The target was the DNA polymerase III beta sliding clamp C-terminal domain-containing protein from Cyanophyceae.

Target sequence: MIPKQSETSFSIDRLCLLSAIERVALLSAKESRMVKISIGQKNLTVSTEGKDIGSGKESVEIESLEGEPMDLAFNIKYLTDILRTTGSSKVCFLANKPLSPVIVRPDGAEKTIFLVVPMQPRA

Starting nanobody, numbered sequentially along the chain: QVQLVESGGGLVQSGDSLRLSCTASGRDSIIQTMGWYRQAPGKRRELVADIDIYDDPFYADSVKGRFTISRDNTKDTVYLQMNSLKPEDTAVYYCNAFYVEDPNQYWGKGTQVTVSS

Structure prediction before any mutation:
């Protein structure tokens, strides 16, 4: 249901986010399907699942944070496919609860939205 | 109440194949991820393979290229095709699932797979 007000939202440069995810995935010592995104006030941190091996984190600036910082995890392939497919320079993320579907809206594409179901790290 | 029911285990010889299945029931919610863990005697339970809502599989290094996971969302069922089985694959195999918007994970009771030399 899209009409609900989001608890956390922000905008981010599409290619910067895509490149950060790809670099973090490449530097991981283990093959990873999941990317973790820790959202802060002025940036977010991208990392892979599991224990970090020195340089498995990247920070990317974000814009217009509304609401509270939070942590999310997504399927790398699906999120990168969305980021590669849209032509917009920026995308907006709209999240409510950590495990609820997240809306990804390309800037300037008012009628195009993507729903991304977050992953939960394995216990 | 969520129930995960495994089937397809058994005793086979090295090099044989088995196909495991697991069906989830008791809930109308969407399953985010389903998969298989295994536990051999004296060892910790380890992830074998899982497959998420986007049909993106993940495999442990020890089974990659021999095992194939798939899911049928119309039946809430996950399958594990196990080819070229080795004695090291001997374990109890447990079905596992995460539901969308649910922080809990759910487990089946397990099915025994025994691979003789």
């Amino acid at each position: 249901m899209i009409p609900k007000q989001s608890e956390t939202s922000f905008s981010i440069d599409r290619l910067c986010l895509l490149s950060a995810i790809e670099r973090v995935a490449l530097l991981s010592a283990k093959e990873s399907r999941m990317v973790k995104i820790s959202i802060g006030q002025k940036n977010l941190t991208v990392s892979t699942e599991g224990k970090d091996i020195g340089s498995g984190k990247e920070s990317v600036e974000i814009e217009s944070l509304e609401g509270e910082p939070m942590d999310l995890a997504f399927n790398i392939k699906y999120l990168t496919d969305i980021l590669r497919t849209t032509g917009s320079s920026k995308v907006c993320f709209l999240a409510n609860k950590p495990l609820s579907p997240v809306i990804v809206r390309p800037d300037g594409a008012e009628k195009t939205i993507f729903l991304v179901v977050p992953m939960q790290p394995r216990a | 109440q969520v129930q995960l029911v495994e089937s397809g285990g058994g005793l086979v010889q090295s090099g044989d194949s088995l196909r495991l299945s697991c069906t989830a029931s008791g809930r109308d919610s969407i399953i985010q991820t389903m998969g298989w863990y295994r536990q051999a005697p004296g060892k910790r339970r380890e992830l074998v393979a899982d497959i998420d809502i986007y049909d993106d599989p993940f495999y442990a290094d020890s089974v990659k290229g021999r095992f194939t996971i798939s899911r049928d969302n119309t039946k809430d069922t996950v399958y594990l095709q196990m080819n070229s089985l080795k004695p090291e694959d001997t374990a109890v195999y447990y079905c596992n699932a995460f539901y969308v918007e649910d922080p809990n994970q759910y487990w089946g009771k397990g099915t025994q797979v025994t691979v003789s030399s």

All structures and outcomes here were computed, and none was measured.

## Mutant 1: p.Asp56Glu

Placing p.Asp56Glu in CDR2 of the starting design, the first parent, shifted predicted binding unfavorably. Asp56 had packed against the target's Arg33, hydrogen-bonded to it through the backbone, and made another hydrogen bond to Asn75. Glutamate gave up all of this and rested against the target's Lys77. Elsewhere, the binder's Glu101 lost its backbone bond to Leu99 and its Asp61 approached the like-charged Glu31, although its Tyr37 and Phe98 gained packing on Arg122. With the charge unchanged, the extra methylene probably carried the carboxylate past its partner.

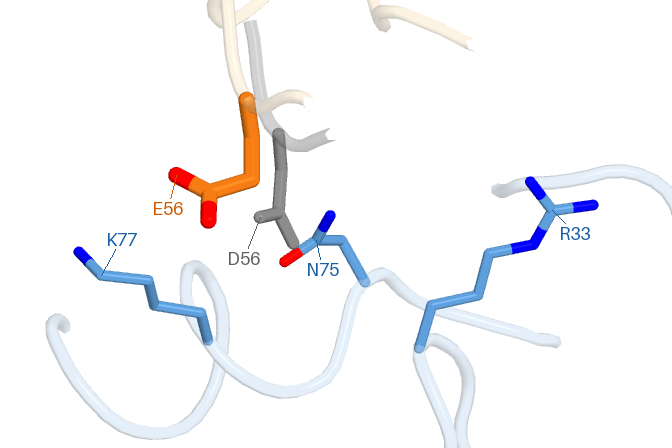
The p.Asp56Glu substitution beside Arg33, Asn75 and Lys77, with the old side chain gray, the new one orange and target residues blue. The close-ups each come from a single predicted structure, whose polar contacts are dashed; the discussion ignores those that don't recur across predictions.

## Mutant 2: p.Gln32Asn and p.Phe58Leu

The variant with p.Gln32Asn in CDR1 and p.Phe58Leu in CDR2 behaved as an improved binder in the prediction and became the parent. Asn32 kept the hydrogen bond to the backbone of the target's Pro118 but gave up glutamine's packing on Met119. Phe58 had only grazed the target's Glu31 and Arg33, whereas leucine settled against Arg33, as did the binder's Asp52. Leucine may fit the arginine's aliphatic stem better than a rigid ring, but neither substitution was tested alone.

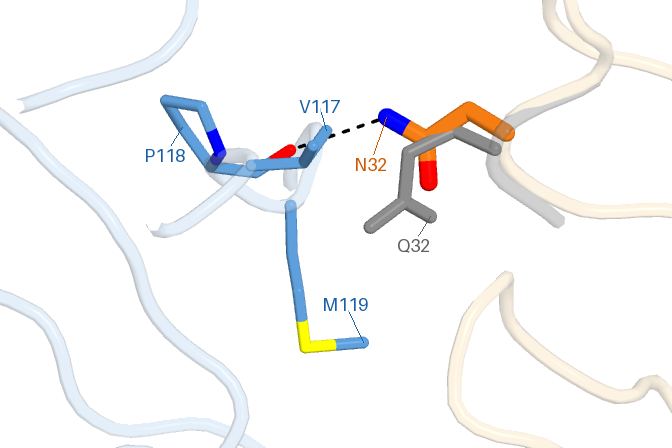
The p.Gln32Asn substitution with the target's Val117, Pro118 and Met119.

## Mutant 3: p.Leu58Asn

Set against the new parent, the p.Leu58Asn variant was a weaker predicted binder. Leucine's packing on the target's Arg33 dwindled to a marginal touch. The two side chains are similar in shape, so this suggested that nonpolar surface was what made the contact useful.

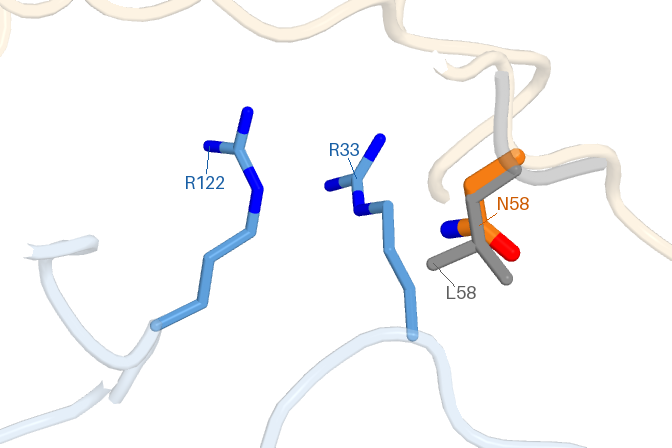
The p.Leu58Asn substitution with the target's Arg33 and Arg122.

## Mutant 4: p.Ile51Glu and p.Val100Trp

Once p.Ile51Glu and p.Val100Trp were introduced, predicted binding became far weaker. Ile51 in CDR2 had scarcely reached the target's Arg33, while Val100 in CDR3 had packed on Val117. The mutant could not be placed reliably, so its contacts were unknown. Tryptophan may have been too bulky, or the new charge may have disturbed CDR2.

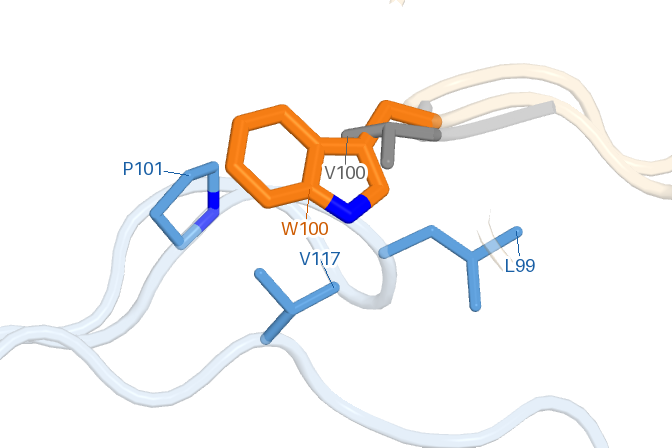
The p.Val100Trp substitution with the target's Leu99, Pro101 and Val117.

## Mutant 5: p.Asp50Tyr and p.Tyr54His

Predicted affinity fell sharply with p.Asp50Tyr and p.Tyr54His, both in CDR2. Asp50 had formed salt bridges with the target's Arg33 and Arg122. Tyr54 had lain against Asn75 and Tyr78 and hydrogen-bonded to the backbone of Val117. No convincing complex emerged, and either the lost charge or the shorter ring could have been responsible.

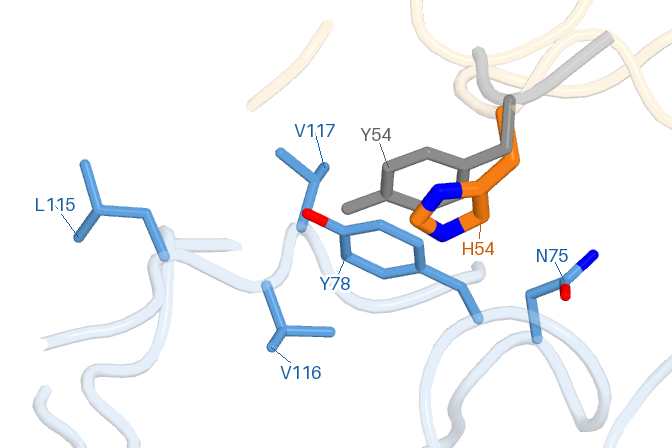
The p.Tyr54His substitution, overlaid on the parent's pose, with the target's Asn75, Tyr78 and Val117.

## Mutant 6: p.Leu58Thr and p.Glu101Ala

Together, p.Leu58Thr and p.Glu101Ala shifted predicted binding very unfavorably. In the parent, Leu58 covered the target's Arg33, and Glu101 in CDR3 paired backbone to backbone with Leu99, hydrogen-bonded to Ser100 and packed on Ser100 and Pro101. Both replacements were smaller and may have weakened two separate patches, but without a trustworthy pose their effects could not be told apart.

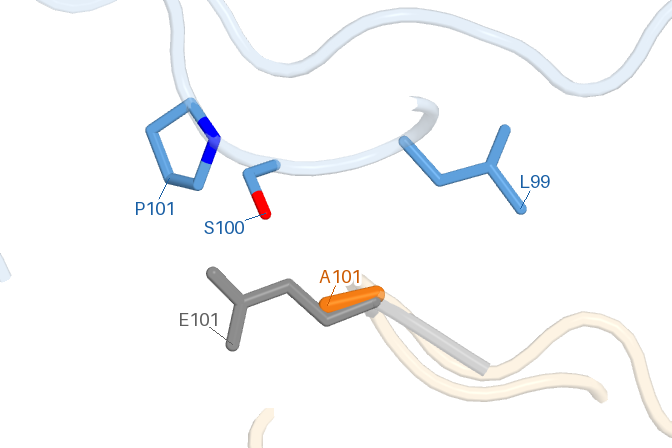
The p.Glu101Ala substitution with the target's Leu99, Ser100 and Pro101.

## Mutant 7: p.Asp56Gly

Variant p.Asp56Gly was modelled as a compromised binder. Glycine retained the backbone hydrogen bond to the target's Arg33, but lost the packing, the bond to Asn75 and a salt bridge that Asp56 made with Lys77 in this parent. A new salt bridge from the binder's Asp52 to Arg33, and packing of its Phe98 on Arg122, did not compensate. Taken with the glutamate result, this pointed to a need for a carboxylate at aspartate's reach.

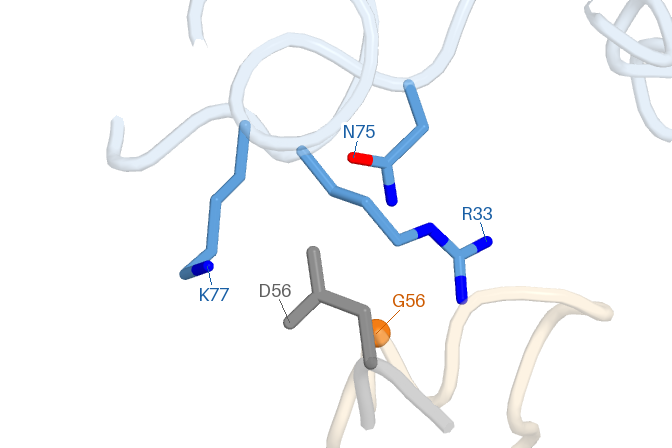
The p.Asp56Gly substitution with the target's Arg33, Asn75 and Lys77.

## Mutant 8: p.Tyr54Thr and p.Pro103Trp

Compared with the parent, the variant carrying p.Tyr54Thr and p.Pro103Trp was a much weaker predicted binder. Pro103 in CDR3 had rested on the target's Leu99 and made a backbone hydrogen bond to Gln120. Tryptophan would add bulk and remove proline's restraint on the loop, while threonine would hardly span tyrosine's distance to the target's Val117 backbone. Both explanations remained conjecture, since the placement was uncertain.

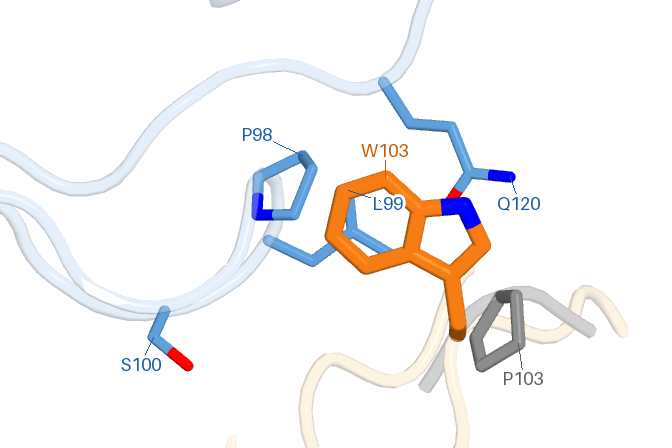
The p.Pro103Trp substitution, overlaid on the parent's pose, with the target's Leu99, Ser100 and Gln120.

## Mutant 9: p.Glu101Leu

With p.Glu101Leu alone, the nanobody was predicted to bind far less tightly, and it found no dependable pose. Leucine could in principle have kept the backbone pairing with the target's Leu99 and some packing, but its side chain cannot hydrogen-bond to Ser100. Glutamate's polar end therefore seemed important, consistent with the earlier alanine-containing mutant.

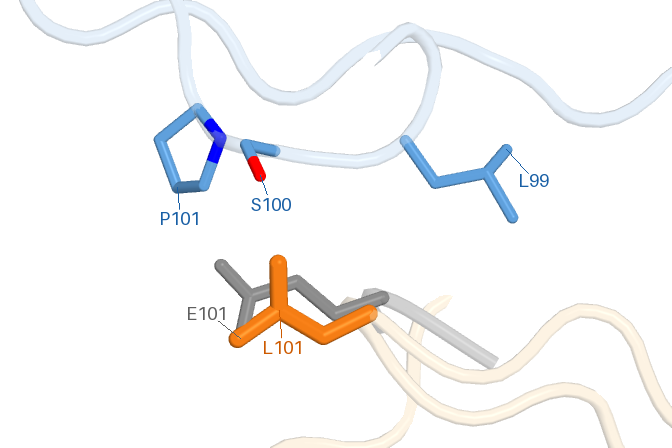
The p.Glu101Leu substitution with the target's Leu99, Ser100 and Pro101.

## Mutant 10: p.Asp50Ile

Predicted affinity for the p.Asp50Ile variant dropped steeply. The salt bridges to the target's Arg33 and Arg122 disappeared, and the nanobody docked differently, with Ile50 against Pro101 and Leu115. I took this to mean that the acid between the two arginines helped fix the original orientation, and that the new hydrophobic contacts were a poor exchange.

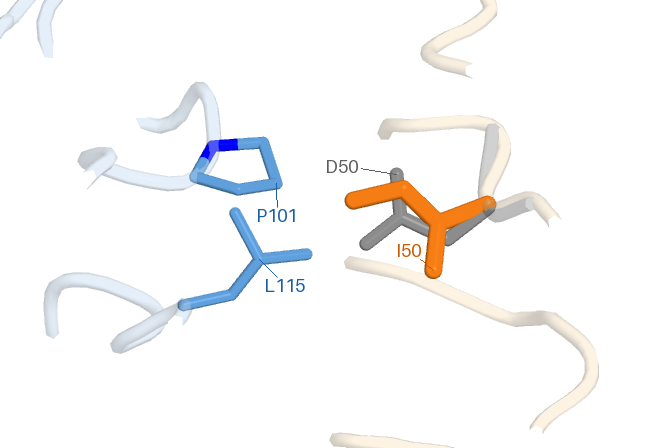
The p.Asp50Ile substitution, with the parent laid onto the mutant's pose, beside the target's Pro101 and Leu115.

## Mutant 11: p.Ile51Asp

Introducing p.Ile51Asp moved predicted binding strongly in the unfavorable direction and left no credible complex. Ile51 had only brushed the target's Arg33, so the contacts did not explain the loss. This residue commonly faces the core of a nanobody, where an acid could unsettle CDR2. The same might have applied to the earlier glutamate.

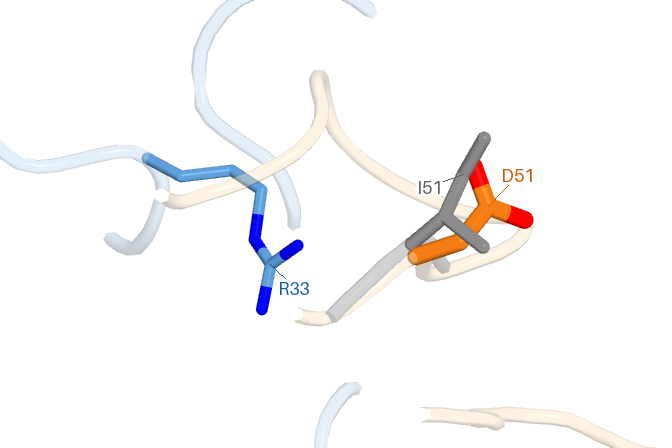
The p.Ile51Asp substitution, overlaid on the parent's pose, with the target's Arg33.

## Mutant 12: p.Ile53Arg

Variant p.Ile53Arg, in CDR2, behaved as a badly compromised binder in the prediction. Isoleucine had packed on the target's Val117, and with arginine the model settled on no reliable arrangement. A long, charged side chain was presumably ill suited to this small hydrophobic patch, particularly on an already basic surface.

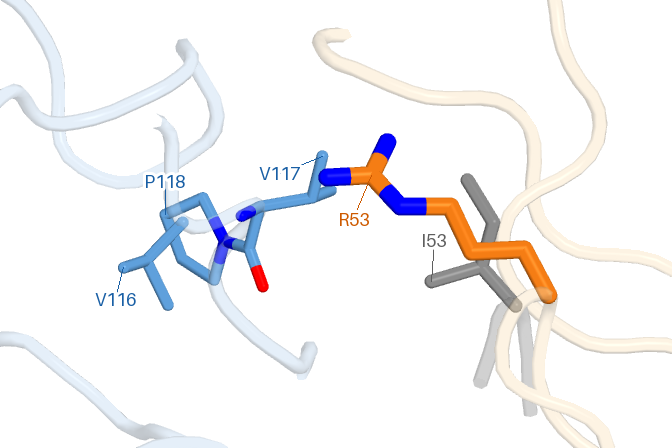
The p.Ile53Arg substitution, overlaid on the parent's pose, with the target's Val116, Val117 and Pro118.

## Mutant 13: p.Asp50Asn and p.Asp52His

The variant combining p.Asp50Asn and p.Asp52His was predicted to be far weaker than the parent. Asp52 had packed on the target's Arg33 and hydrogen-bonded to Asn75, while Asp50 had bridged the two arginines. Removing two negative charges from CDR2 plausibly cost electrostatic attraction, though histidine's bulk could also have mattered. The pose was too uncertain to say.

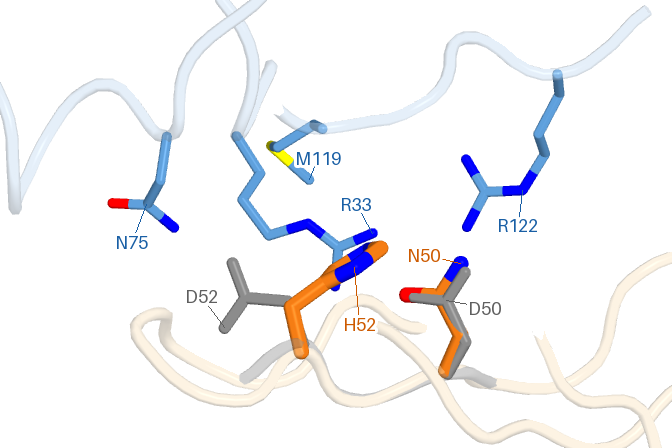
The p.Asp50Asn and p.Asp52His substitutions, overlaid on the parent's pose, with the target's Arg33, Asn75 and Arg122.

## Mutant 14: p.Phe98Tyr

Once p.Phe98Tyr was introduced in CDR3, the nanobody became a tighter predicted binder, and this mutant was carried forward as the parent. The ring still packed on the target's Gln120, and the residue now also hydrogen-bonded to that glutamine's backbone. The added hydroxyl apparently found a polar partner without disturbing the existing fit.

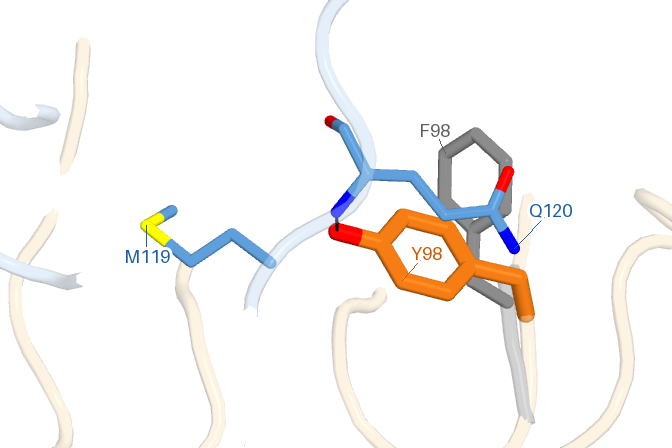
The p.Phe98Tyr substitution with the target's Met119 and Gln120.

## Mutant 15: p.Tyr54Phe

Predicted affinity went down greatly with p.Tyr54Phe. The ring stayed against the target's Asn75 and Tyr78, but the hydrogen bond to the Val117 backbone was gone, and a new salt bridge from the binder's Asp52 to Arg33 did not offset it. Because only the hydroxyl was removed, that bond looked like a major anchor, which histidine and threonine had probably also been unable to supply.

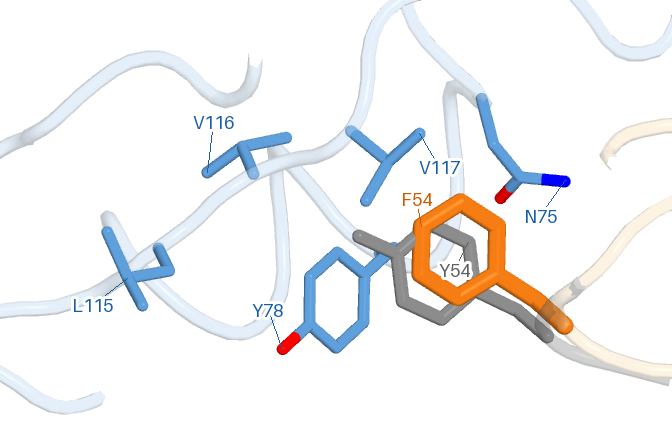
The p.Tyr54Phe substitution with the target's Asn75, Tyr78 and Val117.

## Mutant 16: p.Tyr54Phe and p.Tyr98Glu

Placed together in the parent, p.Tyr54Phe and p.Tyr98Glu shifted predicted binding far downward. The two tyrosines had bonded to the target's backbone at Val117 and Gln120, respectively. Phenylalanine alone had already been very costly but still gave a defined complex. This mutant did not, hinting that losing the ring against Gln120, or adding a charge there, did further harm.

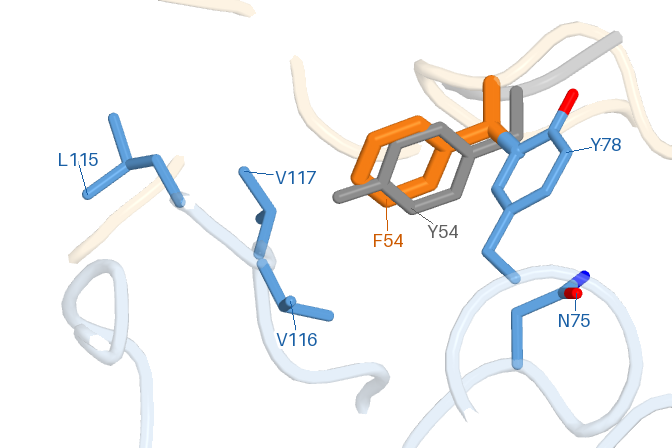
The p.Tyr54Phe substitution of this double mutant with the target's Asn75, Tyr78 and Val117.

## Mutant 17: p.Ile53Met and p.Glu101Gly

The variant with p.Ile53Met and p.Glu101Gly was modelled as a severely compromised binder. Methionine still packed on the target's Val117. Glycine kept the backbone pairing with Leu99 but lost the contacts with Ser100 and Pro101. The target's Gln120 exchanged a hydrogen bond from the binder's Asp102 for bonds from Pro103 and Gln105, while the binder's Pro103 came away from Leu99 and its Leu58 from Arg33. The missing glutamate was the likelier cause, given the leucine result at that position, although methionine was never tested alone.

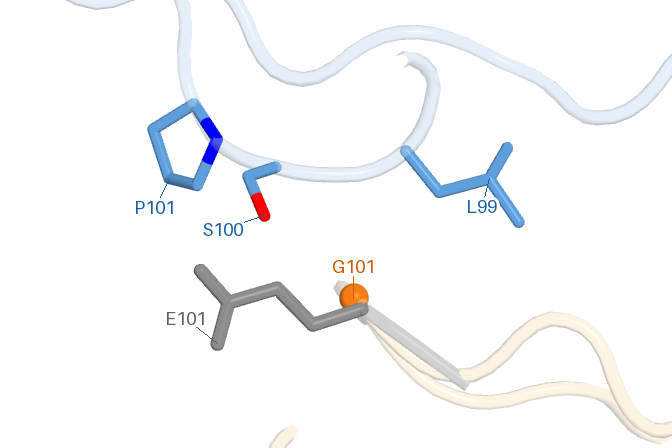
The p.Glu101Gly substitution with the target's Leu99, Ser100 and Pro101.

## The resulting design

Mutant 14 was the best overall. It carried p.Gln32Asn, p.Phe58Leu and p.Phe98Tyr, had a confidently modelled interface and was predicted to bind far better than the starting nanobody.

Final sequence: QVQLVESGGGLVQSGDSLRLSCTASGRDSIINTMGWYRQAPGKRRELVADIDIYDDPLYADSVKGRFTISRDNTKDTVYLQMNSLKPEDTAVYYCNAYYVEDPNQYWGKGTQVTVSS

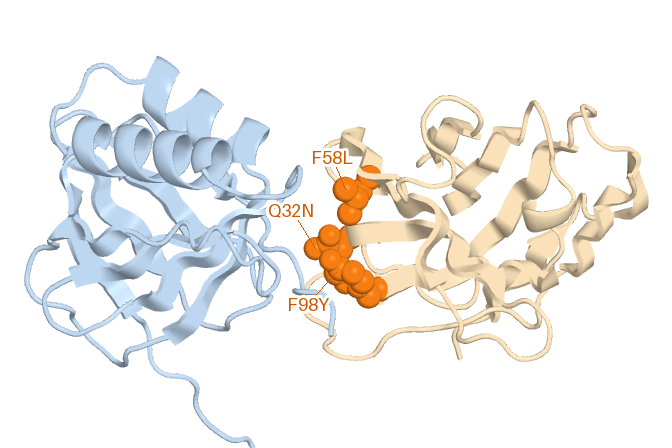
The whole final complex, with the target pale blue, the binder pale orange and side chains that differ from the start shown as orange spheres.

## What the target wanted

The predictions favored an acidic CDR2 facing the target's basic residues: Asp50 between Arg33 and Arg122, Asp52 at Asn75, and the short Asp56 at Asn75 and Lys77. They also favored hydrogen bonds to the target's backbone, from Tyr54 to Val117 and from Tyr98 to Gln120, with tyrosine preferred to phenylalanine at both positions. The binder's Asn32 retained another such bond to Pro118. In CDR3, Glu101 appeared to need its polar side chain against the target's Ser100 as well as its backbone pairing with Leu99.

Around these anchors, the favored design used modest nonpolar side chains: Ile53 and Val100 on the target's Val117, Leu58 on Arg33, and Pro103 on Leu99. The predictions argued against replacing the acid at binder position 50, lengthening or removing the side chain at 56, dropping the hydroxyl at 54, and putting an acid at 51, arginine at 53, asparagine at 58 or leucine at 101. Tryptophan at 100 or 103 also looked unpromising, although each was seen only alongside another substitution.